# Mutating an antibody Fv against a GAF domain-containing protein

The target was a GAF domain-containing protein from Actinomycetes, possibly a single domain of it: MTRPELSVARAFADLADALVDDFDLIDFLHLVAVRSQQSLGVDAVGILLADNHGGLNVVAASSEAARLLELFQLQAAEGPCLECYLSGTTVSSPDLAAEARWPRFVTHALKAGYRGVHAVPMRLHDTTIGGIDCAR

The starting Fv, with its heavy and light chains each numbered sequentially: VH: QVQLQQSGSEMARPGASVKLPCKASGDFLTTYPIHWVKQRHGHGPEWIGNIYTVYGYTNYAEKFKNKVTLTVDRSSRTVYMHLSRLTSEDSAVYYCTRTGEYGGMEYWGQGTSLTVSS VL: DILMTQTPLSLPVSLGDQASISCRSSQNDDDEDVNQFLEWYLQRPGQSPKLLIYKVSNRASGVPDRFSGSGSGTDFTLKISRVEAEDLGIYYCFQIGEFEDTFGGGTKLEIK

Predicted complex (target, then binder):
């Protein structure tokens, strides 16, 4: 996952450049999610952004299943992307069967067929504005 | 280290509502949920629901969805359990408890004894 | 709705005996890892419950090694290798689910 995470980070640099061009942000983030899922060879990618109240919203996902996974994380108020956003650091759980954090998220993710997750903080300049969640 | 402070006793009449506090010392806005547990005298505990203080999201056991509302007051670092339309079946000890870093309900309040009688 | 069934309801022992308490979850899923958030609690008279075991087999801080948990799928067991007087009380299993959590009905560990 470390090499795929670097590929995702480069996609975010391209995102910052595209925002200068008055691009439709949601359509672009959808492209980023799909490209990241394909490049990393994972089953799901979700992109979450903070609103003005500090809460996260699902703004893009590689599939409907990916969107539902991220929506469940927000419903349960626990999970790797939420922790990633709050801490500002990468959060990894490569084997969900062994994970002790986030029991509701882990139970849901396992039932949906996912076995590992990774979350990377999304920054604009020095500010964490959200996160990218990758599941396989 | 977390300590959970609850009121000792509460009394109420049937049909009324009560608001039970659970005040946390230490870190409050975390991803470790605060749970509420009901235990009637001579019975086992029942999980009521939980609340994640960071976003205020809640989960409830189906039995309690129409009886209980959990809320958070960030300024006082307190979670409240609101019980409505009280009956004698609501007389119980109510615990708040918080999940520990490695899992499990590690930190327990001392419990609030609620008595509902006319 | 998850139903947690404990057996036996009462377990009379002599001090120093082995004790074994069973818990069965009604949560039916082909993936045995779905039920892995299974916990055990001891409640002594007049006290709040105390966490003993989390995630099936991990002892909480300060819990003696005479306590062990095991199981998978829907069937779980708590064992006490040598019962001491401080171990007497009611044991509850607890299953964390996707949406709600459930305690078992309890097993009273008492002197014969």
């Amino acid at each position: 996952m470390t090499r795929p995470e670097l590929s995702v980070a480069r996609a975010f640099a391209d995102l910052a450049d595209a925002l200068v061009d008055d691009f439709d942000l949601i359509d672009f983030l959808h492209l980023v999610a799909v490209r990241s899922q394909q490049s990393l060879g994972v089953d799901a990618v979700g992109i979450l952004l903070a609103d003005n109240h500090g809460g996260l919203n699902v703004v893009a996902a590689s599939s409907e299943a990916a969107r539902l996974l991220e929506l469940f994380q927000l419903q349960a108020a626990e999970g790797p992307c939420l922790e990633c956003y709050l801490s500002g650091t990468t959060v990894s759980s490569p084997d969900l069967a062994a994970e002790a954090r986030w029991p509701r998220f882990v139970t849901h993710a396992l039932k949906a067929g996912y076995r590992g997750v990774h979350a990377v903080p999304m920054r604009l300049h020095d500010t964490t504005i959200g996160g990218i969640d990758c599941a396989r | 280290q977390v300590q959970l402070q609850q009121s000792g006793s509460e009394m109420a009449r049937p049909g009324a509502s009560v608001k039970l506090p659970c005040k946390a010392s230490g870190d409050f806005l975390t991803t470790y949920p605060i749970h509420w547990v009901k235990q009637r005298h001579g019975h086992g505990p029942e999980w009521i629901g939980n609340i994640y203080t960071v976003y205020g999201y809640t989960n409830y056991a189906e039995k309690f969805k129409n009886k209980v509302t959990l809320t958070v007051d960030r300024s006082s670092r307190t979670v409240y359990m609101h019980l409505s339309r009280l009956t004698s079946e609501d007389s119980a000890v109510y615990y708040c408890t918080r999940t520990g870093e490695y899992g499990g309900m590690e930190y327990w309040g001392q419990g609030t004894s609620l008595t509902v009688s006319s | 709705d998850i139903l947690m069934t404990q057996t036996p309801l009462s377990l009379p022992v002599s001090l120093g005996d082995q004790a074994s308490i069973s818990c069965r979850s009604s949560q039916n899923d082909d993936d045995e890892d779905v039920n892995q958030f299974l916990e055990w609690y001891l409640q002594r008279p007049g006290q709040s419950p105390k966490l003993l075991i989390y995630k099936v087999s991990n002892r909480a801080s300060g819990v003696p090694d005479r306590f062990s948990g095991s199981g998978s799928g829907t069937d779980f067991t708590l064992k006490i290798s040598r019962v001491e007087a401080e171990d007497l009380g009611i044991y509850y299993c607890f299953q964390i689910g996707e949406f709600e959590d459930t305690f078992g009905g309890g097993t009273k560990l008492e002197i014969k």

All structures and binding outcomes described here were computed, not measured.

## Round 1: heavy threonine 58 to leucine, light aspartate 33 to glycine

This pair of mutations left predicted binding essentially unchanged, and the starting design remained the parent sequence. Heavy position 58 had no stable contact with either side chain. Light Asp33, in CDR-L1, had rested against target Ala97 and formed a salt bridge with target Arg115, whereas glycine only grazed target Leu110. The salt bridge therefore seemed dispensable, unless the leucine compensated indirectly.

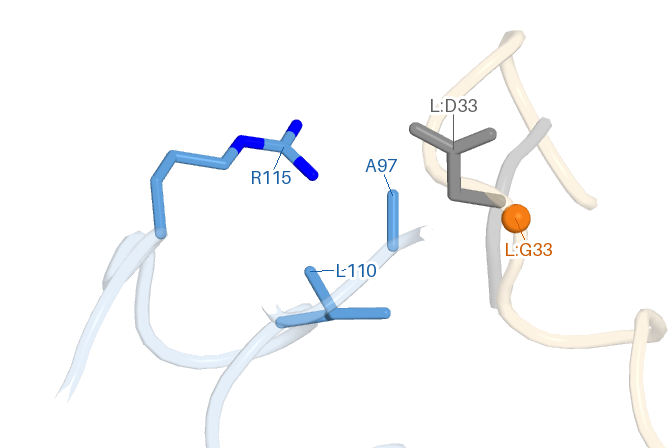
Light aspartate 33 to glycine, with the old side chain in gray, the new residue in orange, and target Ala97, Leu110 and Arg115 in blue. These views use one predicted model apiece and draw its polar contacts as dashes; some don't hold up in repeat predictions, and the text doesn't count them.

## Round 2: light aspartate 33 to tryptophan

With tryptophan at light 33, predicted affinity was far lower, and the mutation was dropped. The variant could not be placed reliably on the target, so its contacts were unknown. Since glycine had been tolerated, the bulky indole was a likelier cause than the lost charge.

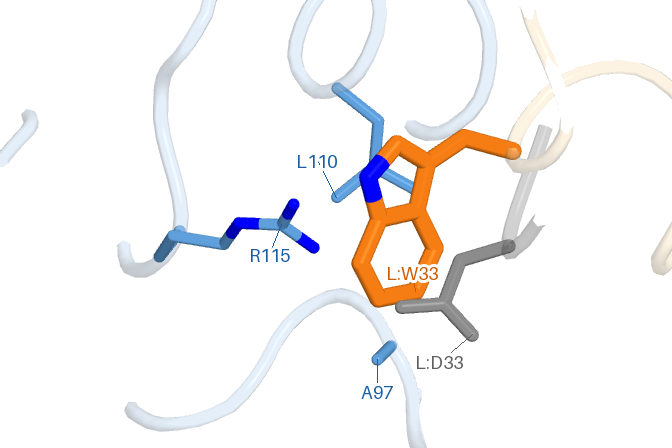
Light aspartate 33 to tryptophan, overlaid on the earlier design's pose beside target Ala97, Leu110 and Arg115.

## Round 3: light glutamine 36 to glutamate

Glutamate at this CDR-L1 position reduced predicted binding and was not kept. Light Gln36 had lain against target Ala97 and hydrogen-bonded to its backbone. Glutamate has nearly the same shape, but it is charged and lacks the amide hydrogen-bond donor, so it may have suited that backbone poorly. The variant's structure was too uncertain to confirm this.

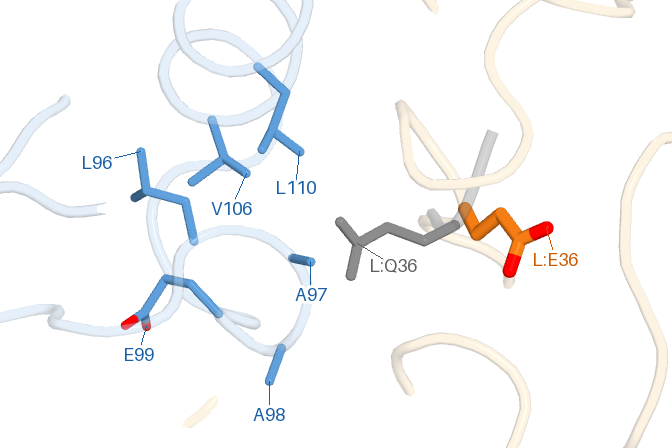
Light glutamine 36 to glutamate, near target Ala97, Ala98, Glu99, Val106 and Leu110.

## Round 4: heavy tyrosine 57 to isoleucine, light aspartate 33 to tyrosine

Together, these mutations improved predicted binding, and both entered the parent sequence. In CDR-H2, the smaller heavy Ile57 kept the contact with target Ala77 but gave up target Leu74. Light Tyr33 exchanged target Ala97 and the Arg115 salt bridge for packing against target Leu110, a natural partner for an aromatic ring.

Light Asp31 also lost its salt bridge to target Arg115. Nonpolar packing may thus have been worth more here than exposed charge pairs, which compete with water, although neither mutation could be credited alone.

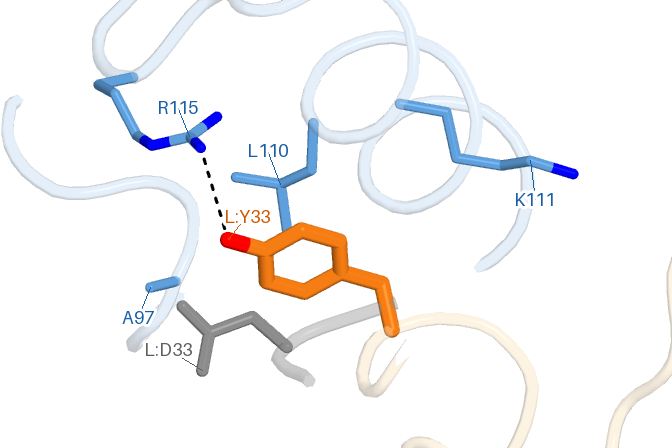
Light aspartate 33 to tyrosine, with target Ala97, Leu110, Lys111 and Arg115.

## Round 5: heavy glutamate 101 to proline, light tyrosine 33 to aspartate

The double mutant was predicted to bind more weakly, so the parent sequence stood. Heavy Glu101, in CDR-H3, had only brushed target Arg101, and proline made no lasting contact. Light Asp33 and Asp31 recovered their salt bridges to target Arg115, while the ring's contact with target Leu110 disappeared. This fitted a preference for tyrosine at light 33, but proline might also have distorted the heavy loop.

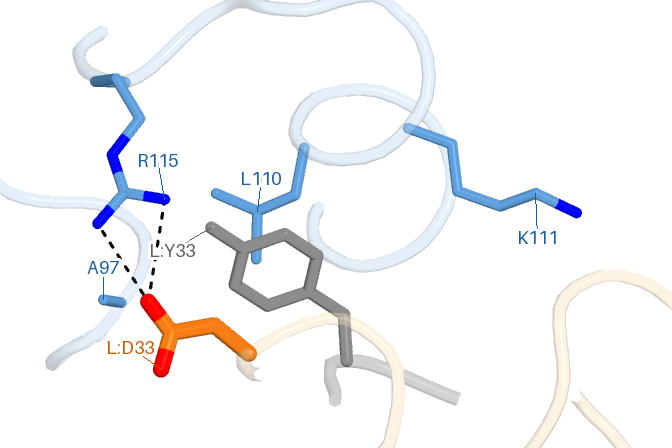
Light tyrosine 33 to aspartate, with target Ala97, Leu110, Lys111 and Arg115.

## Round 6: light tyrosine 33 to tryptophan

Enlarging this ring to tryptophan lowered predicted affinity, and tyrosine stayed. Light Trp33 still met target Leu110 and also reached target Lys111, as did light Asp31, so the contacts did not explain the loss. Tryptophan had now fared worse than both aspartate and tyrosine, suggesting that its size or shape suited the site poorly.

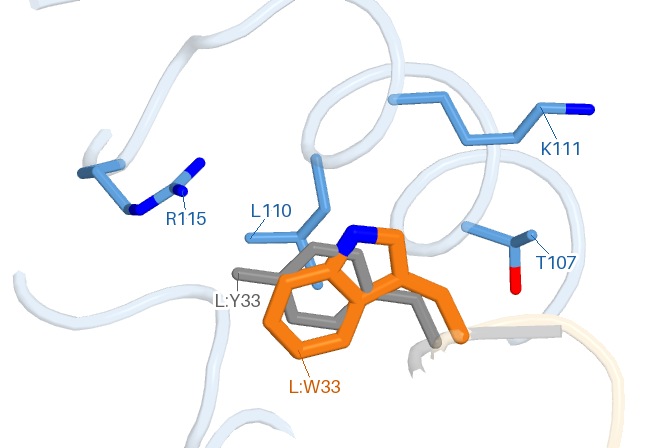
Light tyrosine 33 to tryptophan, beside target Thr107, Leu110, Lys111 and Arg115.

## Round 7: heavy valine 54 to arginine

Arginine at this CDR-H2 position was predicted to destabilize the complex and was discarded. Heavy Val54 had made a hydrophobic contact with target Leu86, whereas arginine found no steady partner. The Fv shifted: heavy Thr31, Tyr32 and Tyr52 engaged target Arg101, while contacts with target Ala77, Leu82 and Ala100 were lost. A long, charged side chain probably could not replace valine on this nonpolar patch.

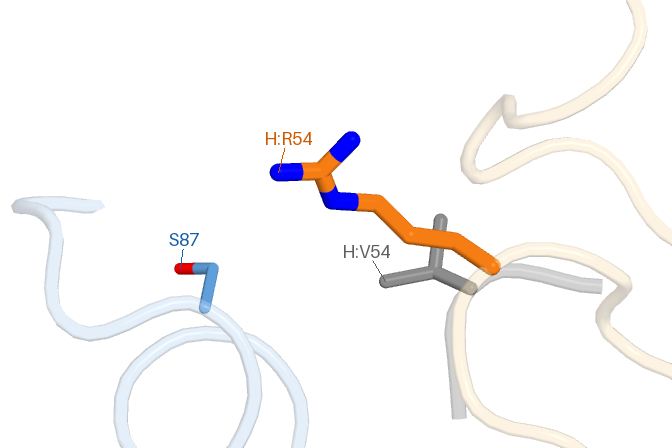
Heavy valine 54 to arginine near target Ser87, with the old binder superimposed on the new pose.

## Round 8: heavy threonine 31 to arginine, heavy tyrosine 55 to asparagine

Predicted affinity was about the same with these two mutations, and neither was retained. In CDR-H1, heavy Arg31 preserved threonine's contact with target Glu83, added a salt bridge to it and reached target Arg101. In CDR-H2, heavy Tyr55 had covered target Gly55 and Leu82, but the small, polar asparagine scarcely reached Leu82. A gain may have offset a loss, or both changes may have mattered little.

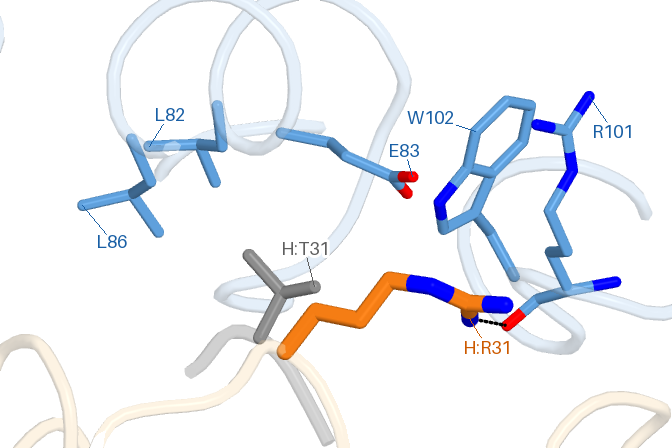
Heavy threonine 31 to arginine, with target Leu82, Glu83, Leu86, Arg101 and Trp102.

## Round 9: heavy tyrosine 55 to leucine, light phenylalanine 37 to tyrosine

This combination was expected to be a far weaker binder and was set aside. No dependable structure of the complex emerged. In the parent sequence, light Phe37 of CDR-L1 sat against target Ala100, Pro103 and Val106, a nonpolar surface where an added hydroxyl could be costly to bury. The loss of the ring at heavy 55 could also have contributed.

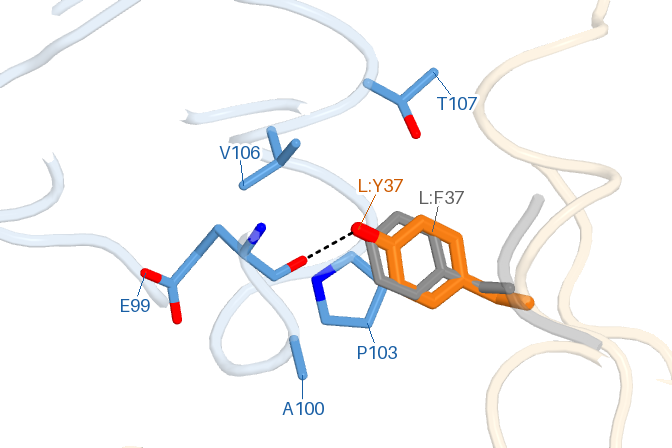
Light phenylalanine 37 to tyrosine, near target Ala100, Pro103 and Val106.

## Round 10: heavy tyrosine 52 to histidine

With histidine at this CDR-H2 position, the Fv was predicted to bind more tightly and became the parent sequence. Heavy Tyr52 had touched target Ala77 and hydrogen-bonded to target Glu78. Histidine kept the packing and bonded instead to the backbone of target Ala76 and Ala77, perhaps because its compact ring brought polar atoms to a better distance.

Elsewhere, heavy Tyr55 gained a hydrogen bond to the backbone of target Leu82, light Tyr33 reached target Arg115, and light Ile96 reached target Arg104.

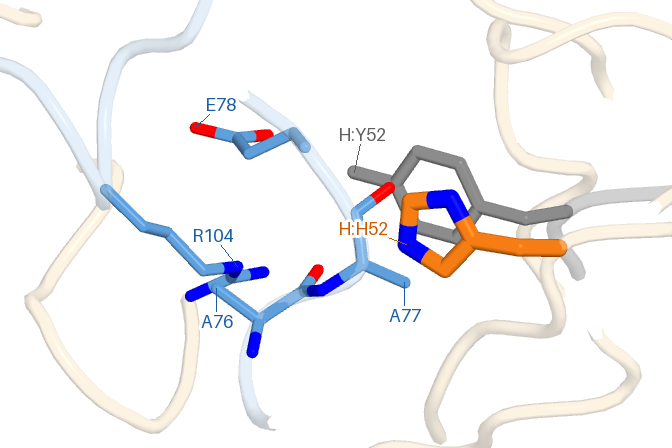
Heavy tyrosine 52 to histidine, with target Ala76, Ala77, Glu78 and Arg104.

## Round 11: light phenylalanine 37 to valine

Valine at light 37 greatly reduced predicted binding, so phenylalanine remained. The variant's placement was uncertain, but a short, branched side chain probably could not span target Ala100, Pro103 and Val106 as the ring had. Unlike round 9, this mutation isolated the position and showed its sensitivity.

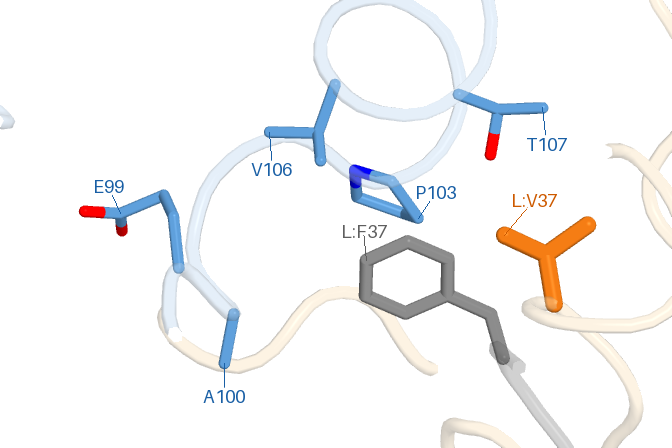
Light phenylalanine 37 to valine, near target Ala100, Pro103 and Val106.

## Round 12: light isoleucine 96 to leucine

Predicted affinity was much lower with leucine at this CDR-L3 position, and the parent sequence was retained. Light Ile96 had fitted against target Pro103 and Arg104, while the mutant gave no trustworthy binding geometry. The two side chains are hydrophobic isomers, so the position of the branch presumably mattered, either for packing or for the loop's shape.

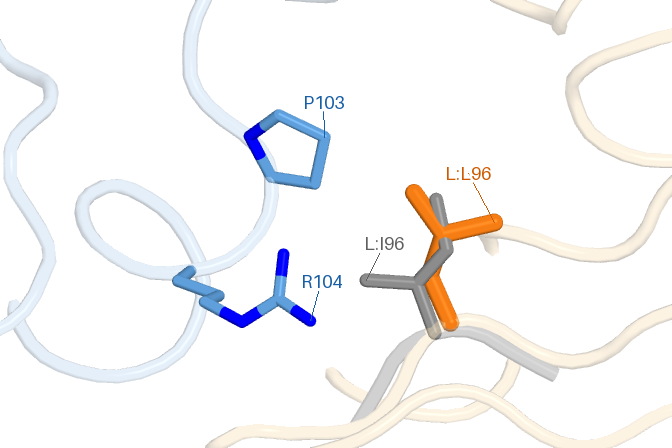
Light isoleucine 96 to leucine, beside target Pro103 and Arg104.

## Round 13: light tyrosine 33 to aspartate, light glutamine 36 to valine

These CDR-L1 mutations were predicted to destabilize the complex severely, and both were dropped. Light Tyr33 had leaned on target Leu110 and Arg115 and hydrogen-bonded to the latter; aspartate held no stable contact, not even its former salt bridge. Light 36 touched the target only marginally before and after. Losing tyrosine likely contributed, though valine may also have altered the loop.

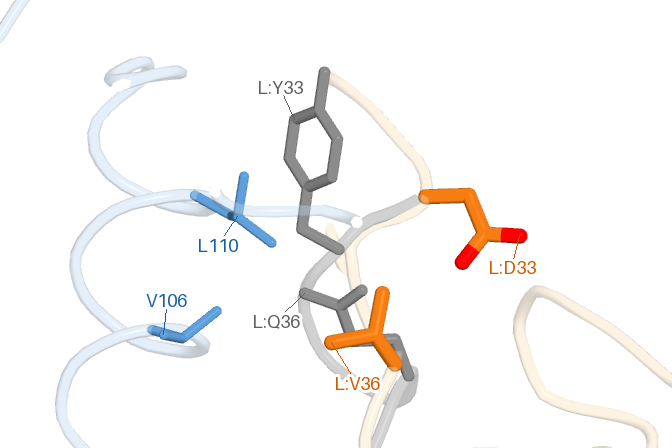
Light tyrosine 33 to aspartate and glutamine 36 to valine near target Val106 and Leu110, with the old binder superimposed on the new pose.

## Round 14: heavy tyrosine 55 to valine

Valine at heavy 55 left predicted binding roughly unchanged and was not adopted. Tyrosine's packing and backbone hydrogen bond with target Leu82 gave way to glancing contacts with target Gly54, Gly55 and Leu82. Heavy Thr31 picked up target Glu83, while light Val34 lost target Lys111. The tyrosine and its hydrogen bond apparently offered little net benefit.

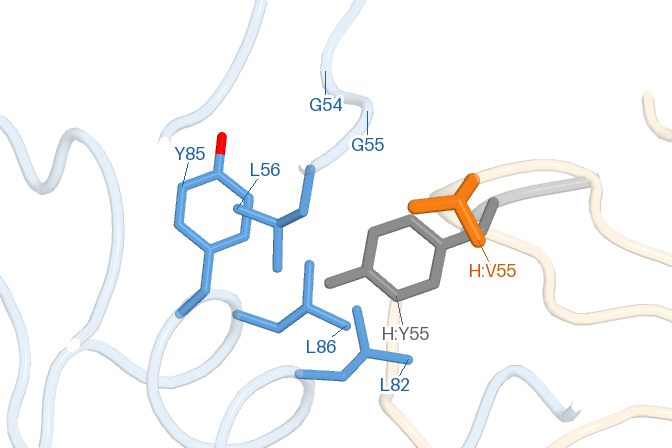
Heavy tyrosine 55 to valine, with target Gly54, Gly55, Leu56, Leu82, Tyr85 and Leu86.

## Round 15: heavy tyrosine 55 to phenylalanine

Phenylalanine at the same position gave higher predicted affinity and joined the parent sequence. The hydrogen bond was gone, but the ring now nestled among target Gly55, Leu56, Leu82, Tyr85 and Leu86. Removing the hydroxyl plausibly let it settle into a largely hydrophobic patch that valine and asparagine were too small to fill. Among other adjustments, heavy Asn59 gained a hydrogen bond to the backbone of target Gln75, and light Gly97 lost one to target Arg104.

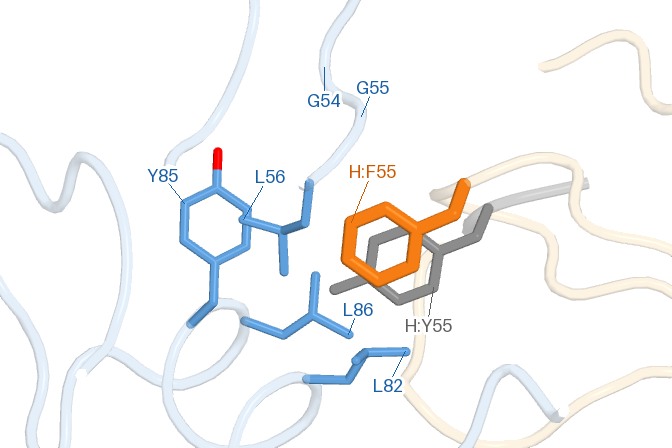
Heavy tyrosine 55 to phenylalanine, with target Gly55, Leu56, Leu82, Tyr85 and Leu86.

## Round 16: light glycine 97 to phenylalanine

Placing phenylalanine here in CDR-L3 made little difference to predicted binding, so glycine stayed. Light Gly97 had only skimmed target Arg104, whereas the ring lay against target Thr107. Neighboring light Glu98 lost its packing with target Phe72 and Thr107 and its hydrogen bond to target His108, while new contacts formed with target Gln75, Ala100 and Arg104. The ring seemed to redistribute contacts without a net gain.

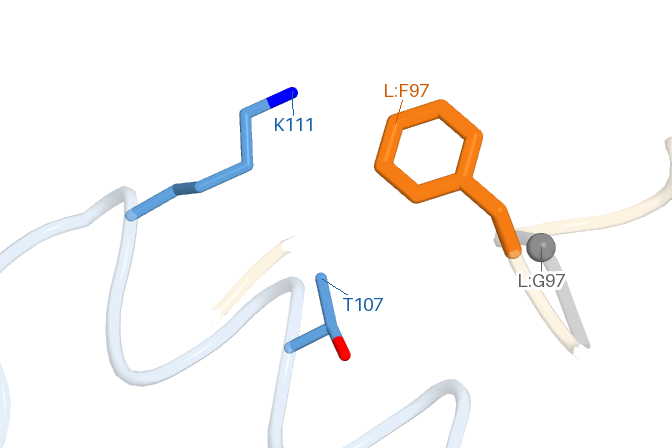
Light glycine 97 to phenylalanine, beside target Thr107 and Lys111.

## The final design and what the predictions favored

The best design was the parent sequence from round 15: VH: QVQLQQSGSEMARPGASVKLPCKASGDFLTTYPIHWVKQRHGHGPEWIGNIHTVFGITNYAEKFKNKVTLTVDRSSRTVYMHLSRLTSEDSAVYYCTRTGEYGGMEYWGQGTSLTVSS VL: DILMTQTPLSLPVSLGDQASISCRSSQNDDDEYVNQFLEWYLQRPGQSPKLLIYKVSNRASGVPDRFSGSGSGTDFTLKISRVEAEDLGIYYCFQIGEFEDTFGGGTKLEIK

It combined heavy tyrosine 52 to histidine, heavy tyrosine 55 to phenylalanine, heavy tyrosine 57 to isoleucine and light aspartate 33 to tyrosine. It was expected to be a far stronger binder than the starting Fv, and its interface was modelled with confidence.

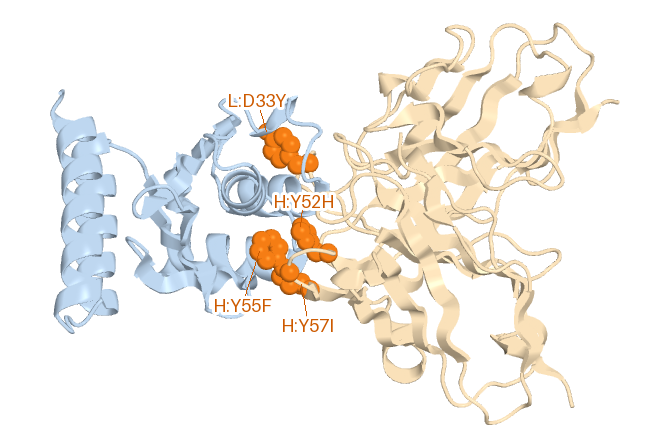
The whole final complex, with the target in pale blue, the binder in pale orange and the side chains that differ from the start as orange spheres.

On the heavy chain, the predictions favored a largely nonpolar CDR-H2 face: a ring without a hydroxyl at 55 for the patch around target Leu82, and compact valine at 54 against target Leu86. Histidine was preferred to tyrosine at heavy 52, beside target Ala77, although its backbone hydrogen bonds did not persist in the final model. Heavy Ile57 lay against target Gln75 and Ala77 but was never tested alone.

On the light chain, they favored phenylalanine at 37 and isoleucine at 96 around target Pro103, glutamine over glutamate at 36 and, mostly on evidence from paired mutations, tyrosine at 33 against target Leu110. Light Glu98 and Asp101 formed salt bridges with target Lys111 and Arg104, respectively, and light Phe99 met target Phe72, though none of these positions was varied.

The changes to avoid were tryptophan at light 33, arginine at heavy 54, a small side chain at light 37 and even the seemingly mild leucine at light 96. Overall, predicted binding appeared to depend more on well-fitted nonpolar side chains than on extra bulk or added salt bridges.